# Substitutions in a minibinder against a Labrys monachus YegJ family protein

Target, a YegJ family protein from Labrys monachus (possibly a single domain): MKRGHAILTGLAVLWLAAAQGPGAANARHVPRSAEEGGIDVVAPDDPEMLAAISEARHRLAEFVAVLDGRTEDVSSLAVKIPIVDGDNTEYLWVNELSHDGDVFVGTVANDPVVVGNVVLGQRISFGKEQISDWHYVKNGRMRGSFTTCVELSRENPDEARALKLEIGLTCDEGT

Starting minibinder, 75 residues: SIEDKLLKNEELLEILNDLASKYKKVVVELQPAKVDGQDYYMYKINAFGRKDGASSGSPGQPDEQVTFFVPADDQ

This is the structural model for those sequences.
């Protein structure tokens, strides 16, 4: 029996408010730009996201060195990998990591939404080449998360830098 | 355009407006998905930077996440 991630079109509406009456559409405000509402949209195959994945892979040796030699001041070590199930691909974070050479083992750390071949908390094995992003926390700040760093940097650089600092994300762009 | 798709879905707009009222940054990742033979656009929404000044609990993590599905032929 296929485990249903029920596609609940409009489920978030049930949590926030039920159906809107006819007059609500006439009164609503539409965000005009990311500057006004702080909303940023990332399209499929975004070139900056692809570049972030490439950078994460290029610098993966840093993560592996931290994983192998980690001290008590390092935490939240995780990698992001693509899980493929039929026509769907879902990027999931995996933690509780160990490896032997290029073969990694870890625990699925996100509840899958569209793939059904893994579940939250499942131990899985994967190749080093499948890693598309990584992060760890040291001294209260997150290192890595190259894809999140791109997402937060898509507008005014000074505002992006301030937000990254506020949320504890270094993005490792020249320290 | 993606912005045109957003403007056509009132439920999605209400979610985005609510998040934008509470957070400094809202990031919307759009990807296609196929569930039970039907095509959808999956909107993965992450919100960062509470406007009320409260601290985030975990470094580098969004303060709120919402996933919303729209049938692809309705956009």
């Amino acid at each position: 029996m296929k485990r249903g991630h029920a596609i609940l079109t409009g489920l978030a509406v049930l949590w926030l408010a039920a159906a809107q009456g006819p007059g609500a559409a006439n009164a609503r405000h539409v965000p005009r730009s990311a500057e006004e509402g702080g909303i940023d949209v990332v399209a499929p195959d975004d070139p900056e996201m692809l570049a972030a994945i490439s950078e994460a892979r290029h610098r993966l040796a840093e993560f592996v060195a931290v994983l192998d030699g980690r001290t008590e001041d390092v935490s939240s070590l995780a990698v992001k990998i693509p899980i493929v199930d039929g026509d769907n691909t879902e990027y999931l974070w995996v933690n509780e990591l160990s490896h032997d050479g290029d073969v990694f083992v870890g625990t699925v750390a996100n509840d899958p939404v569209v793939v059904g071949n893994v579940v939250l908390g499942q131990r899985i094995s994967f190749g080093k080449e499948q890693i598309s992003d990584w992060h760890y926390v040291k001294n209260g700040r997150m290192r890595g998360s190259f894809t999140t760093c791109v997402e937060l940097s898509r507008e005014n650089p000074d505002e992006a830098r301030a937000l990254k600092l506020e949320i504890g994300l270094t993005c490792d762009e020249g320290t | 355009s993606i912005e045109d798709k957003l403007l056509k879905n009132e439920e999605l707009l209400e979610i985005l407006n609510d998040l934008a009222s509470k957070y400094k940054k809202v990031v919307v990742e759009l990807q296609p998905a196929k569930v039970d033979g039907q095509d959808y656009y999956m909107y993965k929404i992450n919100a960062f930077g509470r406007k009320d000044g409260a601290s985030s609990g975990s470094p580098g993590q969004p303060d709120e996440q919402v996933t919303f599905f729209v049938p692809a032929d309705d956009q």

The site centred on the target strand spanning Ile39 to Val42, with helical residues including Glu151, Leu152 and Leu163 and a loop carrying Val113 and Val114. Every structure and binding effect described here was computed, not measured.

## Round 1: K25P/P32L

K25P/P32L sharply decreased predicted affinity relative to the starting design. In the binder's first strand, Lys25 had formed a salt bridge with target Glu155, while Pro32 only grazed the target. The variant had no reliable placement; proline at 25 may have both removed a useful charge and distorted the strand.

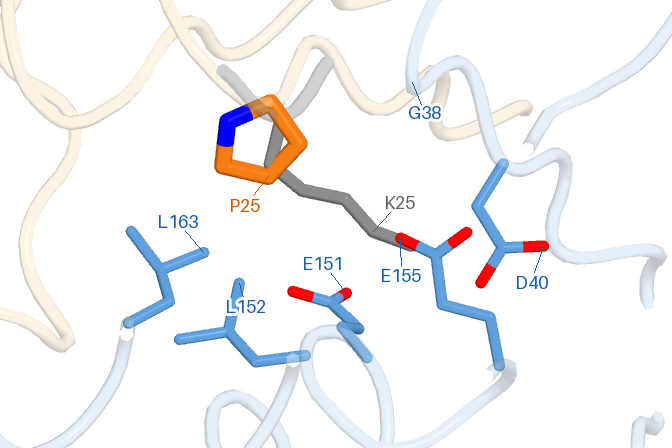
K25P overlaid on the earlier pose near target Asp40, Glu155 and Leu163, with the old side chain gray, the new orange and target residues blue. Here and below, any dashes link polar atoms that lie close in one sampled model; the text follows the consensus of the predictions, so the two can differ.

## Round 2: A20Y/V26L

Predicted affinity decreased with A20Y/V26L. The binder's helical Ala20 and strand residue Val26 had both rested against target Ile39. Tyr20 instead reached target Ser33, Ala34 and Gly38, and Leu26 lost the backbone pairing with target Gly38 and Asp40. The larger side chains may have crowded the strands apart.

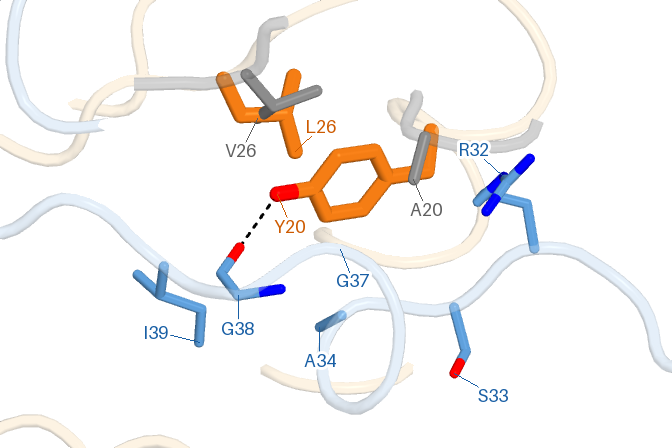
A20Y/V26L beside target Ser33, Ala34, Gly38 and Ile39.

## Round 3: K34R/F48R

K34R/F48R caused a large decrease in predicted affinity. Binder Arg34 added a salt bridge to target Asp87. On the binder's second strand, Arg48 paired with target Glu151 but abandoned Phe48's packing against target Thr148, Leu152, Leu163 and Ile167. The ion pairs apparently could not replace that hydrophobic contact.

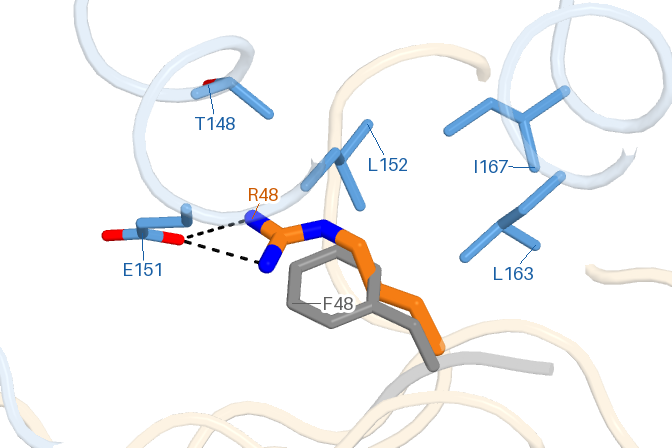
F48R with target Thr148, Glu151, Leu152, Leu163 and Ile167.

## Round 4: L6M/L7F

With L6M/L7F, predicted affinity fell. In the binder's N-terminal loop, Leu6 had brushed target Val41, and Leu7 had contacted target Arg28 and Val30. Neither replacement held a stable contact, and the binder shifted, separating its Ala20 from target Ile39.

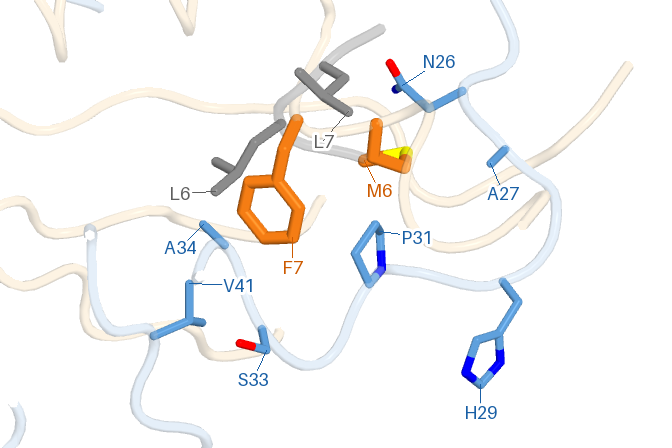
L6M/L7F near target His29, Pro31 and Val41, with the old binder overlaid on the new pose.

## Round 5: L30I/P32D

L30I/P32D increased predicted affinity and became the working design. Binder Leu30 had touched target Pro44 and paired with the backbone of target Val42; in the shifted pose, Ile30 packed against target Val41. Binder Asp32 made no lasting contact. Isoleucine's β-branching suits strands, but the gain could not be assigned to either substitution alone.

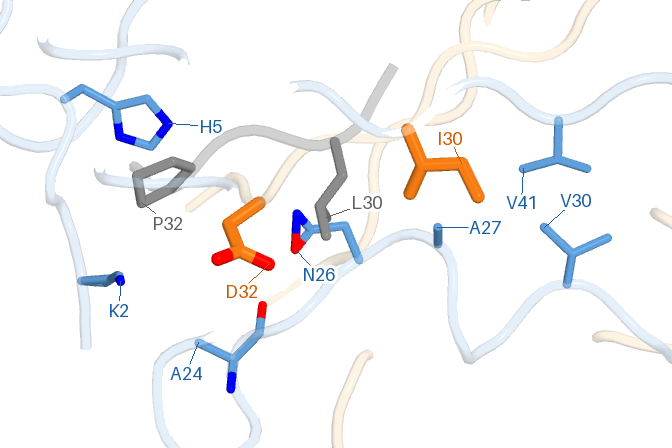
L30I/P32D with target Ala27, Val30 and Val41.

## Round 6: K5P/N17P

K5P/N17P lowered predicted affinity. The binder's loop residue Lys5 had leaned on target Val113, a contact Pro5 lacked. Binder position 17 engaged the target with neither residue, but proline there may have disrupted the helix.

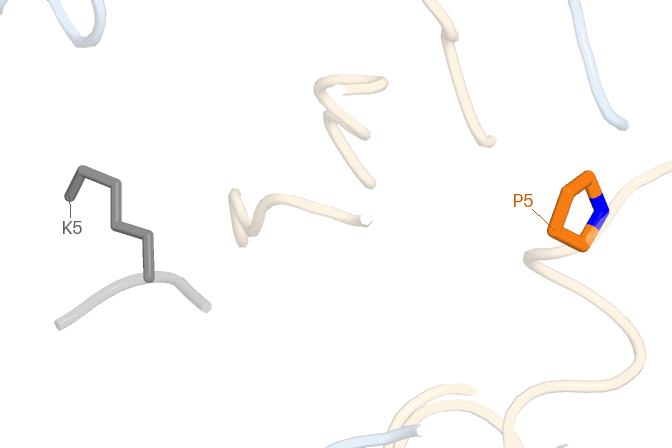
K5P with the old binder overlaid on the new pose and no target residue close enough to draw.

## Round 7: S21K/F69L

Predicted affinity increased with S21K/F69L, which was carried forward. The binder's helical position 21 remained without stable contacts, and third-strand Leu69 retained the packing on target Val113 and Val114. Binder Ala33 newly reached target Val114, and binder Met42 reached target Glu90. The smaller leucine perhaps allowed closer approach, although Lys21 may also have contributed.

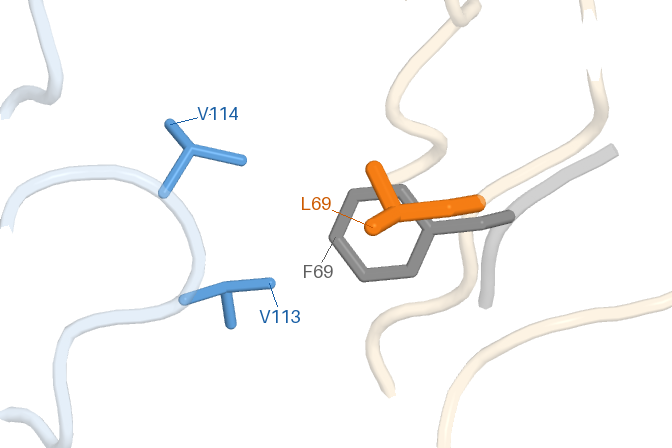
F69L against target Val113 and Val114.

## Round 8: K5Q/K25R

The K5Q/K25R variant showed decreased predicted affinity. Binder Lys25 by now formed its salt bridge with target Asp40 and lay against target Leu152 and Leu163. Arg25 preserved these contacts and added a hydrogen bond to the Leu152 backbone. Binder Gln5, however, lost target Val113, as Pro5 had, suggesting that this peripheral contact mattered.

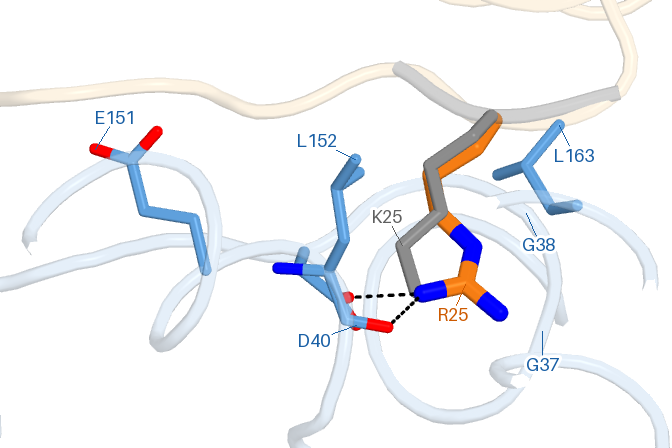
K25R near target Asp40, Leu152 and Leu163, with the old binder overlaid on the new pose.

## Round 9: K25E/L69Y

A steep decrease in predicted affinity followed K25E/L69Y. No dependable pose emerged. Binder Glu25 would put a negative charge beside target Asp40, and Tyr69 would bring a larger, hydroxyl-bearing ring to target Val113 and Val114. Either could have been responsible.

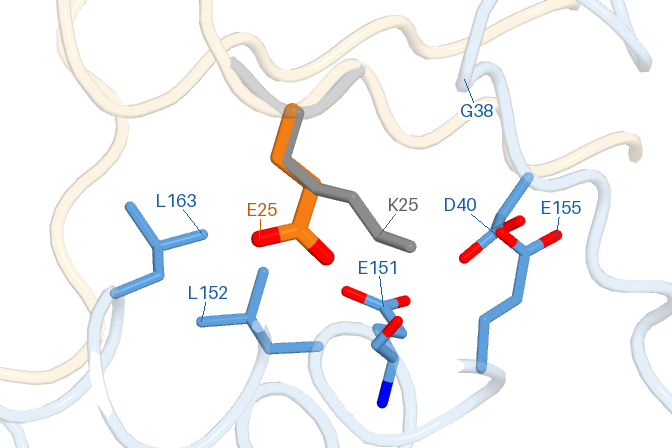
K25E overlaid on the earlier pose near target Asp40, Glu151 and Glu155.

## Round 10: L13I/D32T

L13I/D32T decreased predicted affinity. The binder's helical Leu13 had packed against target Pro31, whereas Ile13 did not, and Thr32, like Asp32, had no persistent partner. Isoleucine's branching near the backbone may have suited this helix less well.

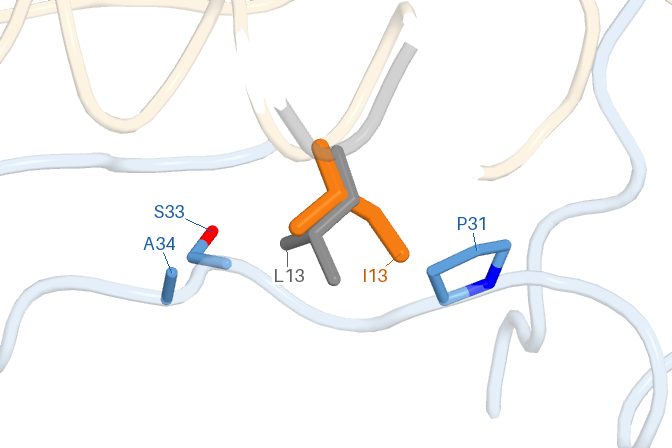
L13I near target Pro31, Ser33 and Ala34.

## Round 11: K24Q/Q75R

Predicted affinity dropped markedly with K24Q/Q75R. Binder Gln24, in the first strand, replaced lysine's salt bridge to target Glu166 with a hydrogen bond and touched target Leu163. The binder's terminal residue 75 stayed unengaged, making the lost charge at 24 the likelier cause.

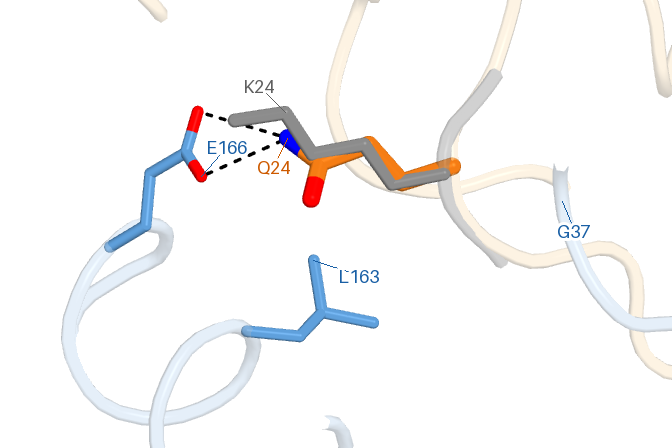
K24Q near target Leu163 and Glu166, with the old binder overlaid on the new pose.

## Round 12: K24W/V26A

K24W/V26A greatly reduced predicted affinity. The complex could not be modelled with confidence. Binder Trp24 could not reproduce the salt bridge to target Glu166, and Ala26 would offer target Ile39 less surface than valine, so both substitutions plausibly contributed.

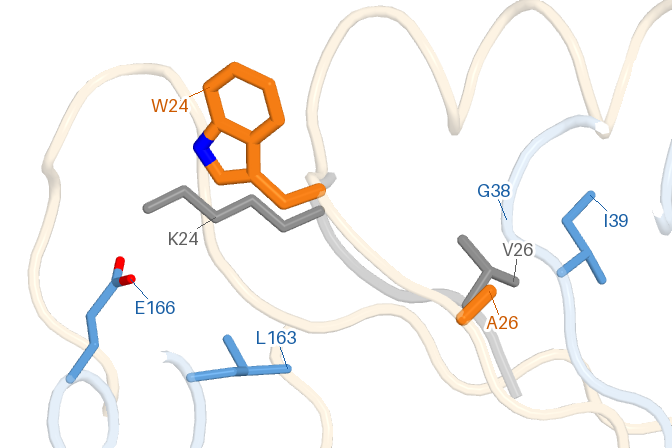
K24W/V26A overlaid on the earlier pose near target Ile39 and Glu166.

## Round 13: V27R/Q75N

For V27R/Q75N, the decrease in predicted affinity was large. Binder Arg27 lay against target Glu151, as valine had, without forming a salt bridge, and Asn75 found no partner. The pose shifted and binder Pro59 left target Val137 and Gly140, perhaps because arginine was too long for this strand position.

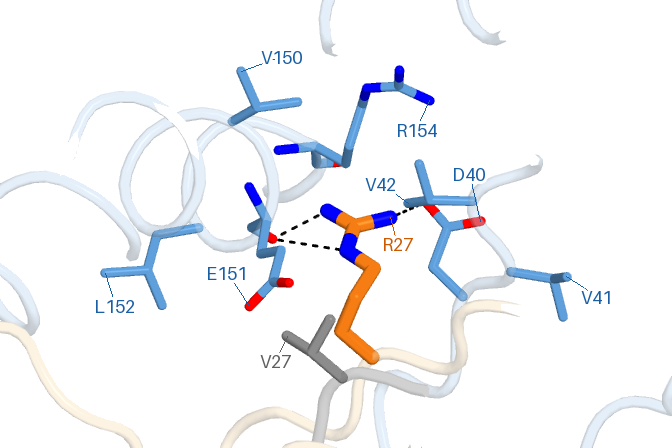
V27R among target Asp40, Val42, Glu151 and Arg154.

## Round 14: K24L/L69F

K24L/L69F produced a large decrease in predicted affinity. The binder's placement became uncertain. Phe69 had been compatible with target Val113 and Val114 in earlier designs, so suspicion fell mainly on binder Leu24, which could not form an ion pair with target Glu166.

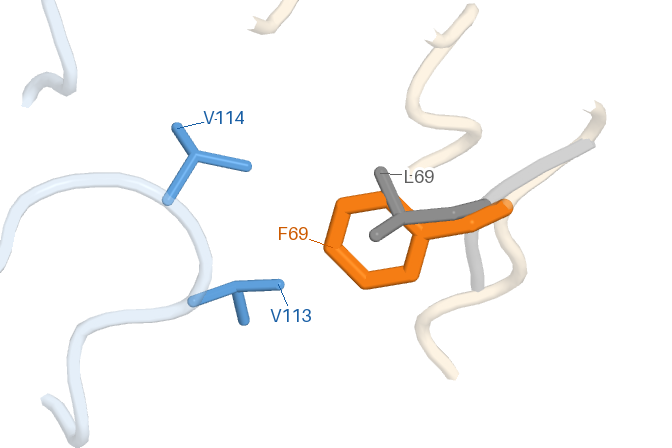
L69F overlaid on the earlier pose beside target Val113 and Val114.

## Round 15: I30P/L69F

Predicted affinity declined with I30P/L69F. Binder Ile30 had, in the working design, paired with the backbone of target Val42. Pro30, which has no amide hydrogen, lost that bond while still touching target Val41. Binder Phe69 kept its valine partners, but the Ala33 and Met42 contacts gained in round 7 disappeared.

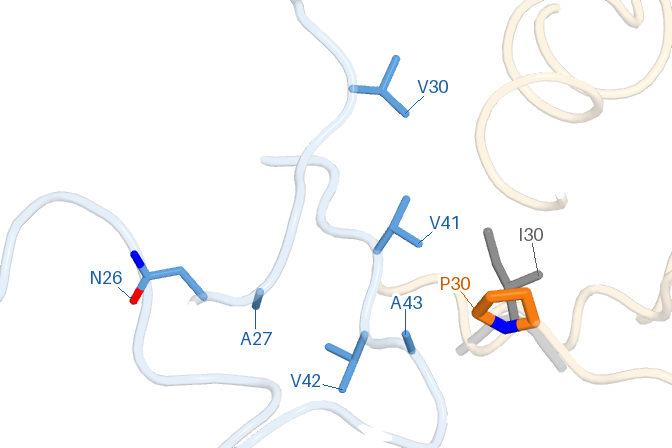
I30P beside target Val41, Val42 and Ala43.

## Round 16: Q31L/P59D

Q31L/P59D decreased predicted affinity substantially. Binder Leu31 lost glutamine's hydrogen bond to the backbone of target Thr89. In a binder loop, Asp59 bonded to the backbone of target Ile167 but gave up proline's packing on target Val137 and Gly140. Either loss could have weakened the interface.

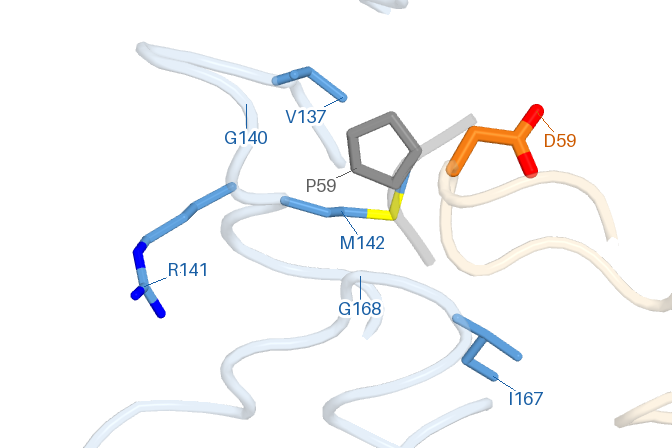
P59D near target Val137, Gly140 and Ile167.

## Final design and target preferences

The best design came from round 7 and carried S21K/L30I/P32D/F69L. Its predicted affinity was far higher than that of the starting design, and its interface was confidently modelled.

Final sequence: SIEDKLLKNEELLEILNDLAKKYKKVVVEIQDAKVDGQDYYMYKINAFGRKDGASSGSPGQPDEQVTFLVPADDQ

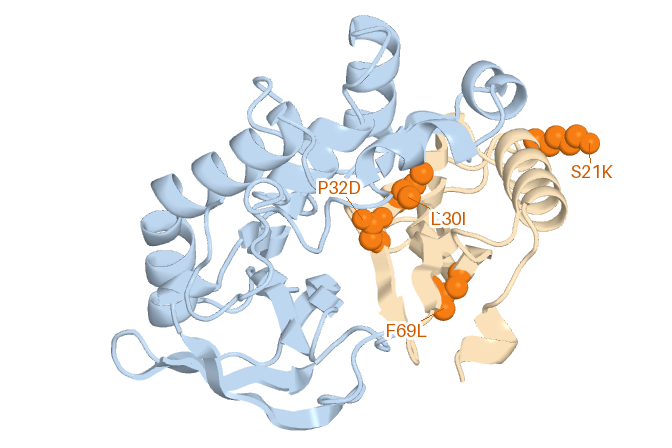
The final complex, with the target pale blue, the binder pale orange and side chains differing from the start as orange spheres.

Because substitutions came in pairs, preferences at single positions remained inferences. The predictions favored a binder strand of β-branched Val26, Val28 and Ile30, paired with the backbone of target Asp40 and Val42 and packed against target Ile39 and Val41. They favored lysines at binder positions 24 and 25, facing target Glu166 and Asp40, and a polar Gln31 toward the target Thr89 backbone.

The favored nonpolar contacts placed binder Phe48 on target Leu152, Leu163 and Ile167, binder Met42 and Leu69 on target Val113 and Val114, binder Leu13 on target Pro31, and binder Pro59 on target Val137. Binder Lys5 also rested on target Val113.

The predictions argued against proline at binder positions 25 and 30, added bulk at 20, 26 and 27, loss of positive charge at 24 or 25, and trading hydrophobic packing at 48 for a salt bridge.